The target is orotate phosphoribosyltransferase from a Crocinitomicaceae bacterium.

Target sequence: MLKINSDKVHAKVNLKKVHEFLDDLNNYKYLFPKNKISNWESTTSSCSLKIQQLYTIDLIKISSTPNSIILKSGDKTSFKFDMQIDLENTDSDLTTAQISCQVDLNPALKMMVSKPLNELFNYMANRIEKAILSDELD

Starting nanobody, numbered sequentially along the chain: QVQLVESGGGLVQAGGSLRLSCAASGITVSRVRMAWYRQDPGKQRALVARIYPHGYTEYDDSVKGRFTISRDNAKNTVHLQMNSLKPEDTAVYYCNAYRASEKRDYWGQGTQVTVSS

Predicted starting complex, target first:
């Protein structure tokens, strides 16, 4: 069982607005490194993509509370995982966010993917503020 | 060619409401940062309300709870709902679009809002 937590990031956006952004999975497109994903498809409750033109991953929103969004892998994903985004209000206009993931991998795969996955989740967590406050869509 | 056309200004009594509209052409309001600014005589334009492409909104403290910025993507229009108007809200209001790819602001002609006591 591989367990990965992103760094805690501080977004200068109030918690309700961060939650609203993350509760719509259409928005997750803007959290991924654009040059490393392809085949994006999404709804308010699901999304799918291909990472580095090799791995298909889909996410399904399981539940949502004001402080947490819980997701799981879907049927198209090569391996099963659970994912969670936790939000904490540290000030009226400051939200702390952290992404967590658990995946069942054999020891060889665990060693190979642990660092790249941690880097990806840190990237995604740090994108939250930038995506919400983007001045222009491509 | 980008064009922003404001409407909905006028004279209203204190406590009343107005709805400003900004019809855009040559630019898609859902893809760029849109805003309303106000200008008092002899002063620089000041931000009143802003809406980001992803829907996040910001307001000047003096209008929070009274004004609401929104957009109608189908009509390519941005609105400012102004409730509980006060005489100090009297100003010329301008629609603004910011196209970050060009590092360029676009402005409408302005619409006068006058609030009488």

All structures and binding effects described here come from computation rather than measurement.

Q: What happens with P53S, in the nanobody's CDR2?

A: Predicted affinity falls sharply. P53 rests against target loop residues S134, D135, E136 and L137, whereas the serine candidate cannot be placed reliably. Proline's rigid, nonpolar ring may both fit this surface and hold CDR2 in shape. The starting design remains the template, the best design so far and the basis for each new candidate.

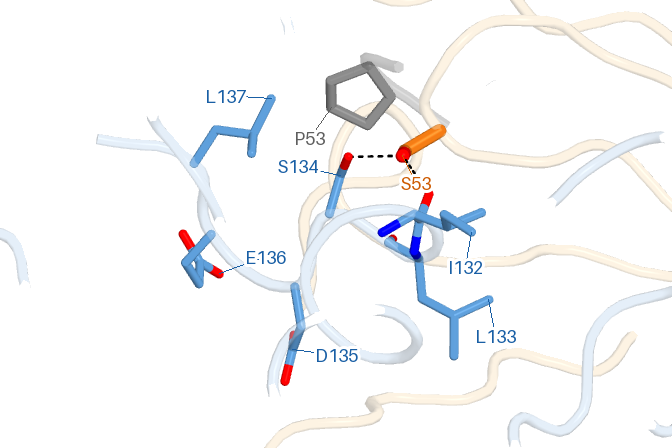
P53S beside target residues I132 to L137, with the old side chain gray, the new one orange and the target blue. Here and below, any dashes link polar atoms that lie close in one sampled model; the text follows the consensus of the predictions, so the two can differ.

Q: How does R31G in CDR1 fare together with P53G in CDR2?

A: It comes out far behind in the prediction. Binder R31 lies against target L137 and hydrogen-bonds to the backbone of L137 and D138. With the glycines, no dependable binding arrangement emerges. Lost side chains and looser loops could both contribute, and neither change is kept.

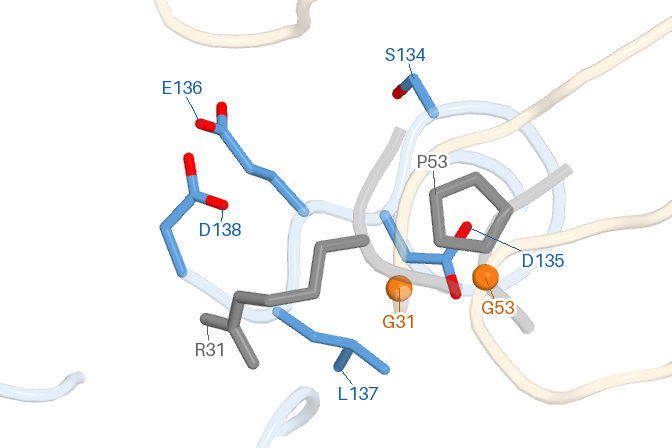
R31G and P53G beside target residues S134 to D138.

Q: What about P53A alone?

A: It is predicted to be deleterious, though less so than serine. Alanine still touches target E136 and L137 and forms a backbone hydrogen bond with S134, but loses the packing against S134 and D135. A methyl group seems to replace only part of the ring, so the template keeps proline.

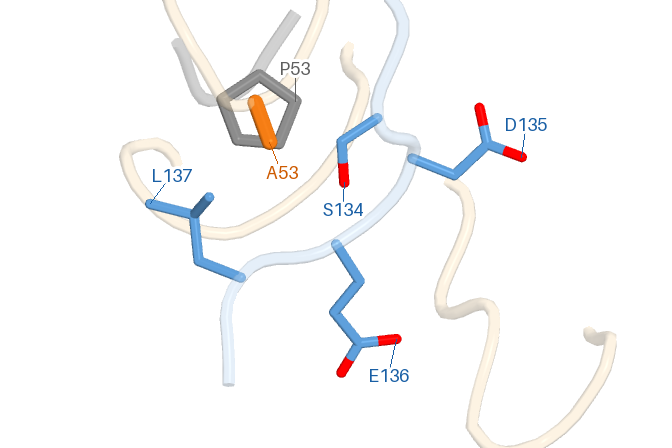
P53A beside target residues S134 to L137.

Q: What do R33H in CDR1 and S101Y in CDR3 do?

A: The predicted effect is strongly negative. In the template, R33 forms a salt bridge and a backbone hydrogen bond with target D135, while S101 hydrogen-bonds to target E136. The candidate's position on the target is uncertain. Histidine, shorter and mostly uncharged, probably cannot sustain the salt bridge, though the bulky tyrosine may also matter.

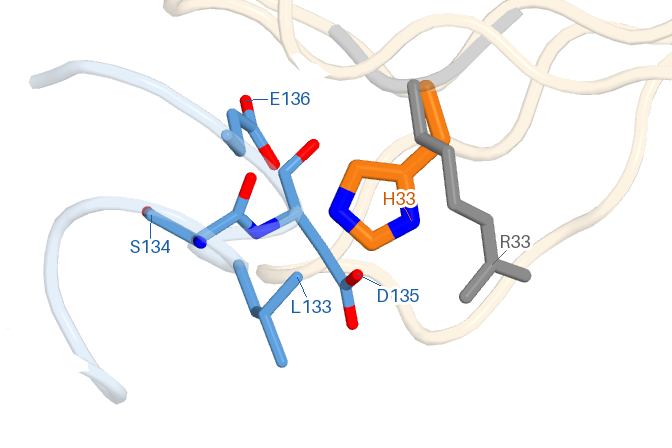
R33H laid onto the template's pose, near target residues L133 to E136.

Q: And R33L in CDR1 with Y56K in CDR2?

A: Predicted affinity decreases greatly, and no trustworthy complex results. Leucine cannot pair with the charge of target D135. Binder Y56 sits against target V13, K17, I132 and L133, so lysine there would remove an aromatic surface and might be repelled by K17. Either change could account for the loss.

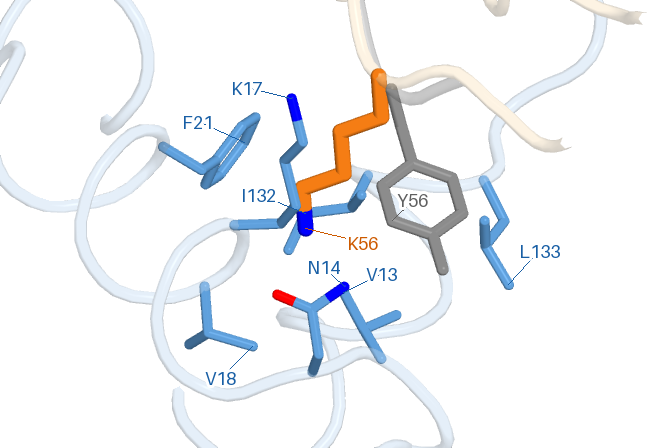
Y56K laid onto the template's pose, near target V13, K17, I132 and L133.

Q: How do the neighbouring CDR3 changes Y98I and R99K fare?

A: They come out well behind in the prediction. Binder Y98 leans on target D135, while binder R99 only grazes target E136. Losing the tyrosine is the likelier cause, since lysine preserves arginine's charge, but the candidate has no reliable placement and the changes are not separated.

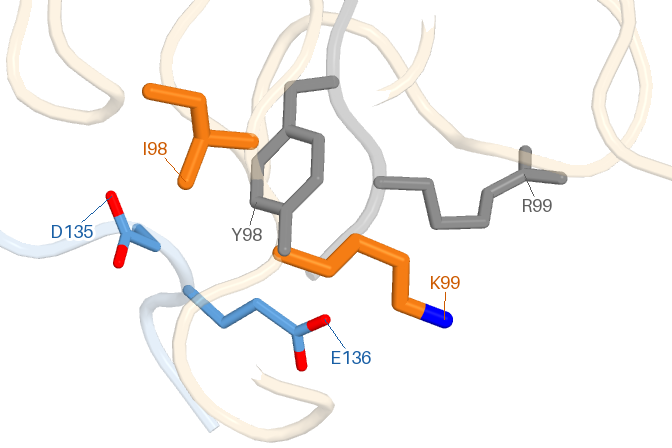
Y98I and R99K beside target D135 and E136.

Q: What follows from R31H and V32P in CDR1?

A: Predicted affinity falls steeply. Binder V32 touches target E136 and lies between R31 and R33, whose backbones bond to the target's backbone. Proline might distort this stretch, and histidine lacks arginine's reach. The candidate's modelled complex is too uncertain to confirm either idea.

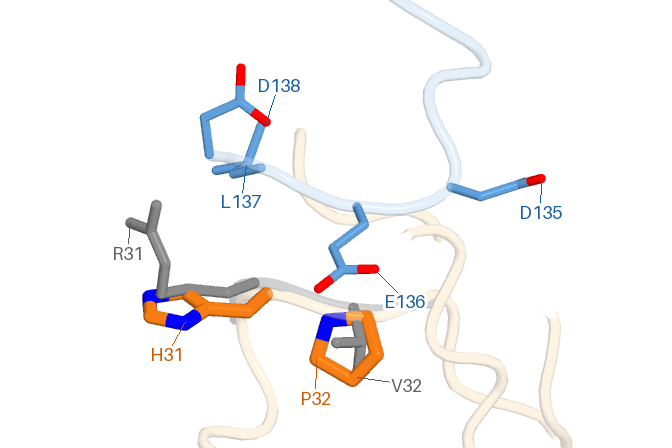
R31H and V32P laid onto the template's pose, beside target residues D135 to D138.

Q: What is the effect of S30V in CDR1 with A100N in CDR3?

A: The pair is predicted to be highly deleterious, leaving no clear binding mode. Binder S30 merely brushes target L137, and binder A100 bonds to target E136 through its backbone, as asparagine could too. These contacts do not explain the loss.

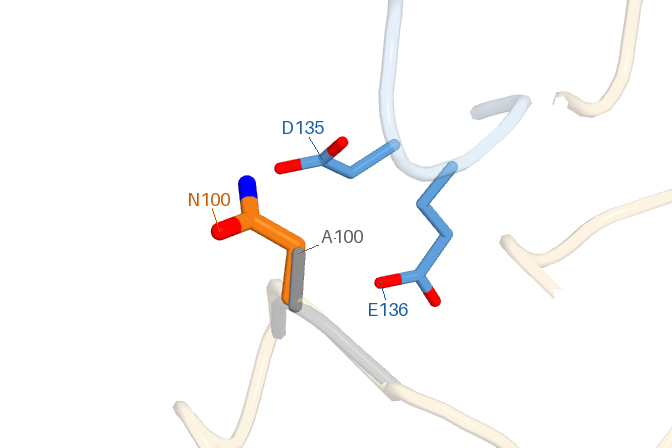
A100N beside target D135 and E136.

Q: How does Y56Q in CDR2 combine with Y98S in CDR3?

A: The predicted effect is large and negative. Smaller polar groups replace the rings that cover the target's patch around I132 and its D135, and the nanobody no longer settles convincingly on the target. Lost packing at either site is a plausible reason. The template is still the starting design.

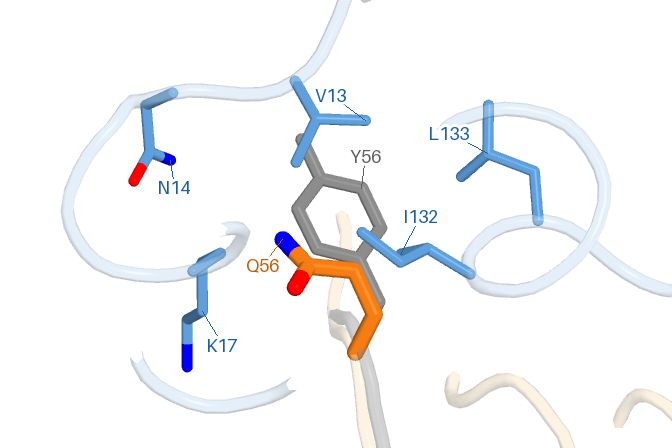
Y56Q laid onto the template's pose, near target V13, K17, I132 and L133.

Q: What happens with Y52R in CDR2?

A: Predicted affinity rises. Tyrosine simply rests against target L133. Arginine keeps that contact, hydrogen-bonds to the L133 backbone and forms a salt bridge with target D135. Its long hydrocarbon stem and positive tip appear to suit a spot where a hydrophobic helix residue adjoins an acidic loop. Y52R enters the template.

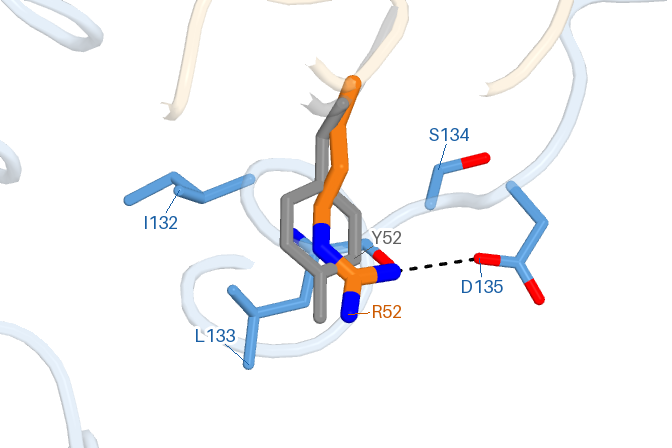
Y52R beside target residues I132 to D135.

Q: What do H54L in CDR2 and S101H in CDR3 do?

A: This candidate comes out far ahead in the prediction. Leucine retains histidine's contacts with target F21, Y30 and L137 and adds A131, suggesting a better match to this largely hydrophobic patch. Binder H101 keeps serine's hydrogen bonding to target E136, extends it to D138 and lies against both residues. The gain cannot be assigned to either change alone, and both join Y52R in the template.

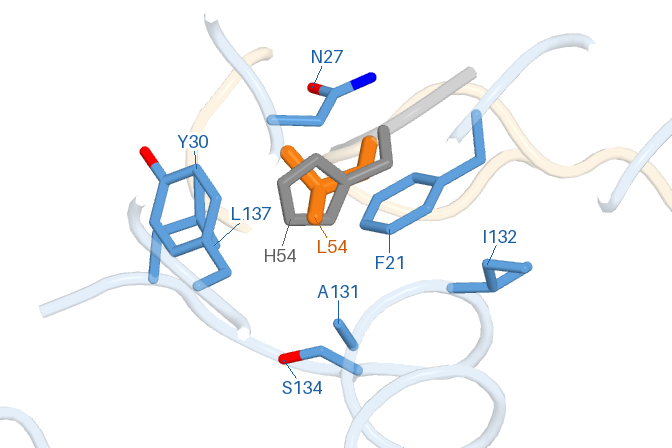
H54L among target F21, Y30, A131 and L137.

Q: What about R31E in CDR1 with R52L in CDR2?

A: Predicted affinity decreases sharply, and the candidate cannot be positioned with confidence. Leucine cannot reproduce the salt bridge from binder R52 to target D135, while glutamate would bring negative charge near target D138. Both changes probably make the nanobody a poorer electrostatic match for the acidic loop, and neither is kept.

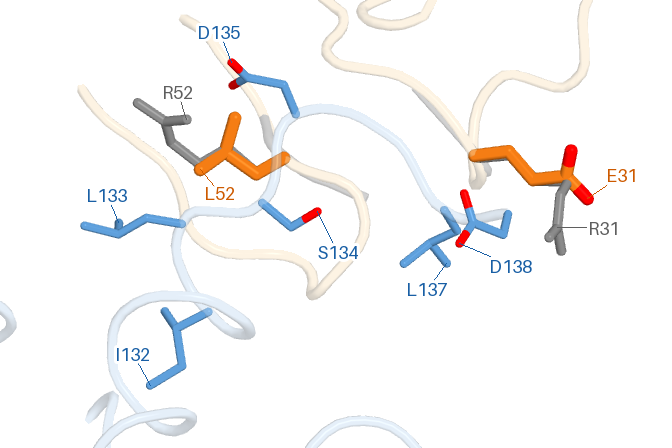
R31E and R52L laid onto the template's pose, near target L133, D135, L137 and D138.

Q: How does Y56V in CDR2 fare alone?

A: The predicted effect is negative. Valine reaches target L133 but gives up tyrosine's contacts with V13, K17 and I132, and binder L54 loses touch with target A131. Being hydrophobic is apparently not enough here, as the side chain must also span the patch. The template keeps Y56.

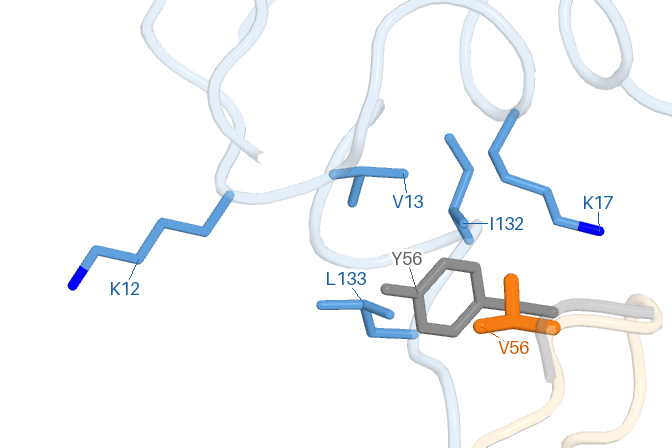
Y56V near target V13, K17, I132 and L133.

Q: What follows from L54Y in CDR2 with A100N in CDR3?

A: The candidate comes out far behind in the prediction. Tyrosine keeps target Y30, A131 and L137 but trades F21 for S134. Binder N100 preserves the backbone bond to target E136 and adds packing against D135 and E136, while binder H101 stops lying against target D138. Tyrosine may be too large for its site, but A100N also appears in an earlier unfavorable pair, so the cause stays open.

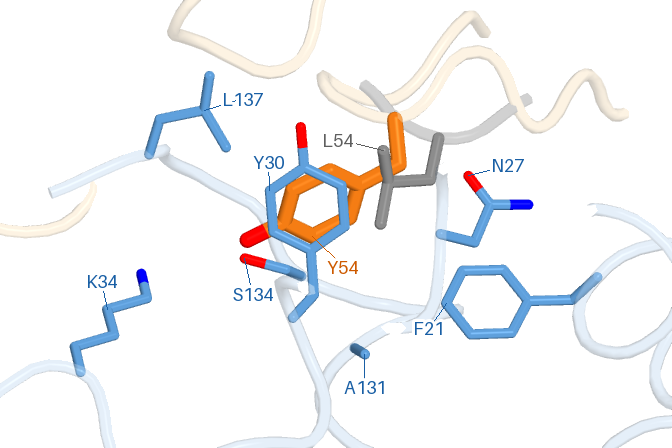
L54Y among target F21, Y30, A131, S134 and L137.

Q: What is the effect of R52T in CDR2?

A: Predicted affinity falls by a wide margin. Threonine still touches target L133 and bonds to the backbone of I132 instead, but the salt bridge to D135 disappears. Packing is also lost between binder P53 and target S134, and between binder H101 and target D138. This single change suggests that arginine's charge and length help seat the wider interface, and R52 stays.

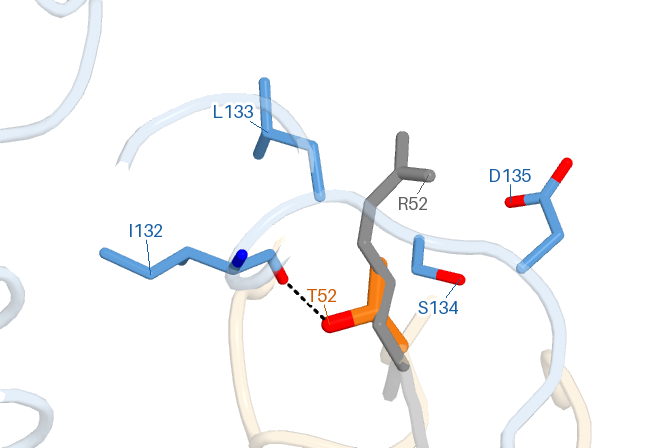
R52T beside target residues I132 to D135.

Q: And L54I in CDR2?

A: It is predicted to be deleterious. Isoleucine holds on to target F21 and Y30 but loses A131 and L137. Binder A100 gains packing against target E136, while binder R31 and H101 lose theirs against target L137 and D138, respectively. Since the two side chains are isomers, shape is the likely cause, with isoleucine branching closer to the backbone. The template keeps leucine.

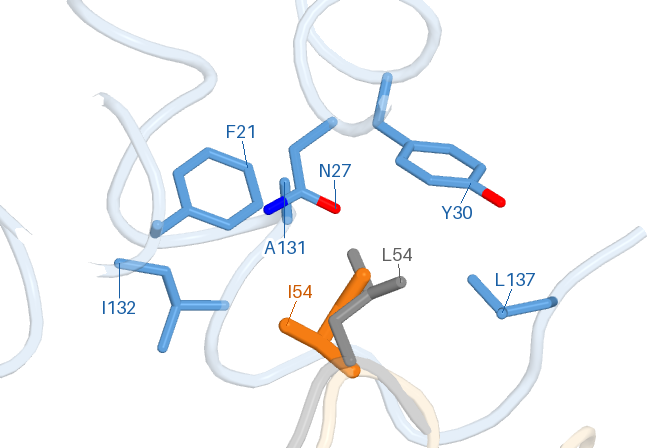
L54I among target F21, Y30, A131 and L137.

Q: How does R52N in CDR2 combine with R99S in CDR3?

A: The predicted effect is strongly negative. Asparagine hydrogen-bonds to the target backbone at I132 and S134 but loses L133 and the D135 salt bridge. Binder P53, L54 and H101 also shed packing against target S134, A131 and D138, respectively. Binder position 99 only skims target E136 before and after, which points toward R52N without isolating it. Neither change is kept.

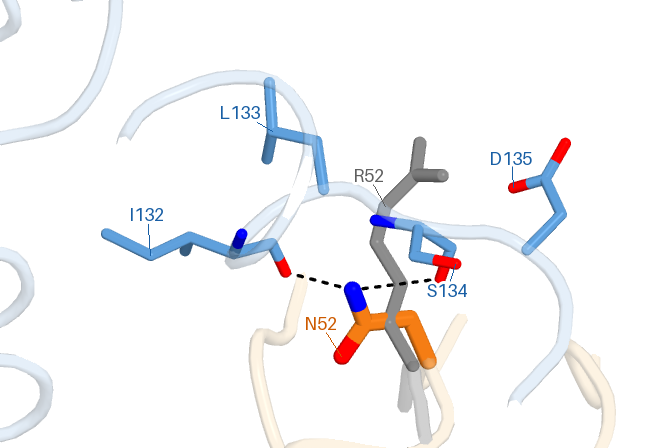
R52N beside target residues I132 to D135.

Q: Which design is best overall?

A: The template carrying Y52R, H54L and S101H. Its predicted affinity is far above that of the starting nanobody, and its interface is modelled with confidence.

Final sequence: QVQLVESGGGLVQAGGSLRLSCAASGITVSRVRMAWYRQDPGKQRALVARIRPLGYTEYDDSVKGRFTISRDNAKNTVHLQMNSLKPEDTAVYYCNAYRAHEKRDYWGQGTQVTVSS

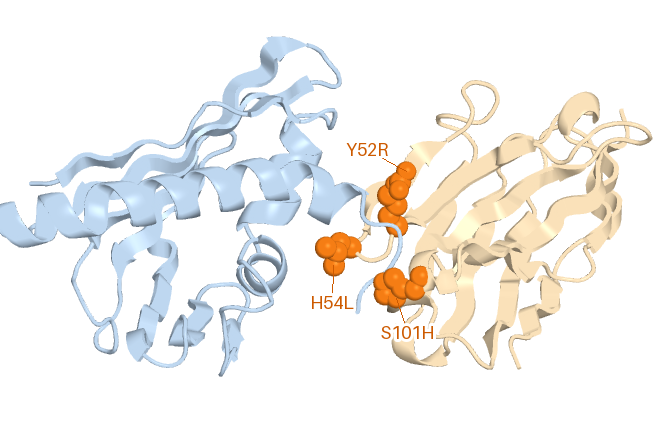
The whole final complex, with the target pale blue, the nanobody pale orange and the side chains from Y52R, H54L and S101H as orange spheres.

Q: What does this target want from a binder?

A: The predictions favor positive charge and hydrogen-bond donors along the target's acidic end, D135 to D138. Binder arginines at 33 and 52 pair with target D135, binder R31 holds the target backbone at L137 and D138, and binder H101 reaches target E136 and D138. The nanobody's V32, Y98 and A100 backbone line the same loop, and its position 53 does best with proline.

Beside that loop, the predictions favor well-fitted hydrophobic groups: leucine at binder position 54 against target F21, Y30, A131 and L137, and tyrosine at 56 across target V13, K17, I132 and L133. The evidence is firmest at binder positions 52, 53, 54 and 56, where changes are tested singly. Elsewhere it rests on contacts and paired changes.

The predictions argue against removing the interface arginines, placing negative charge near the acidic loop, replacing binder P53, shrinking the contacting tyrosines or altering the branching at position 54. New hydrogen bonds from short polar side chains at 52 are not predicted to make up for the lost arginine.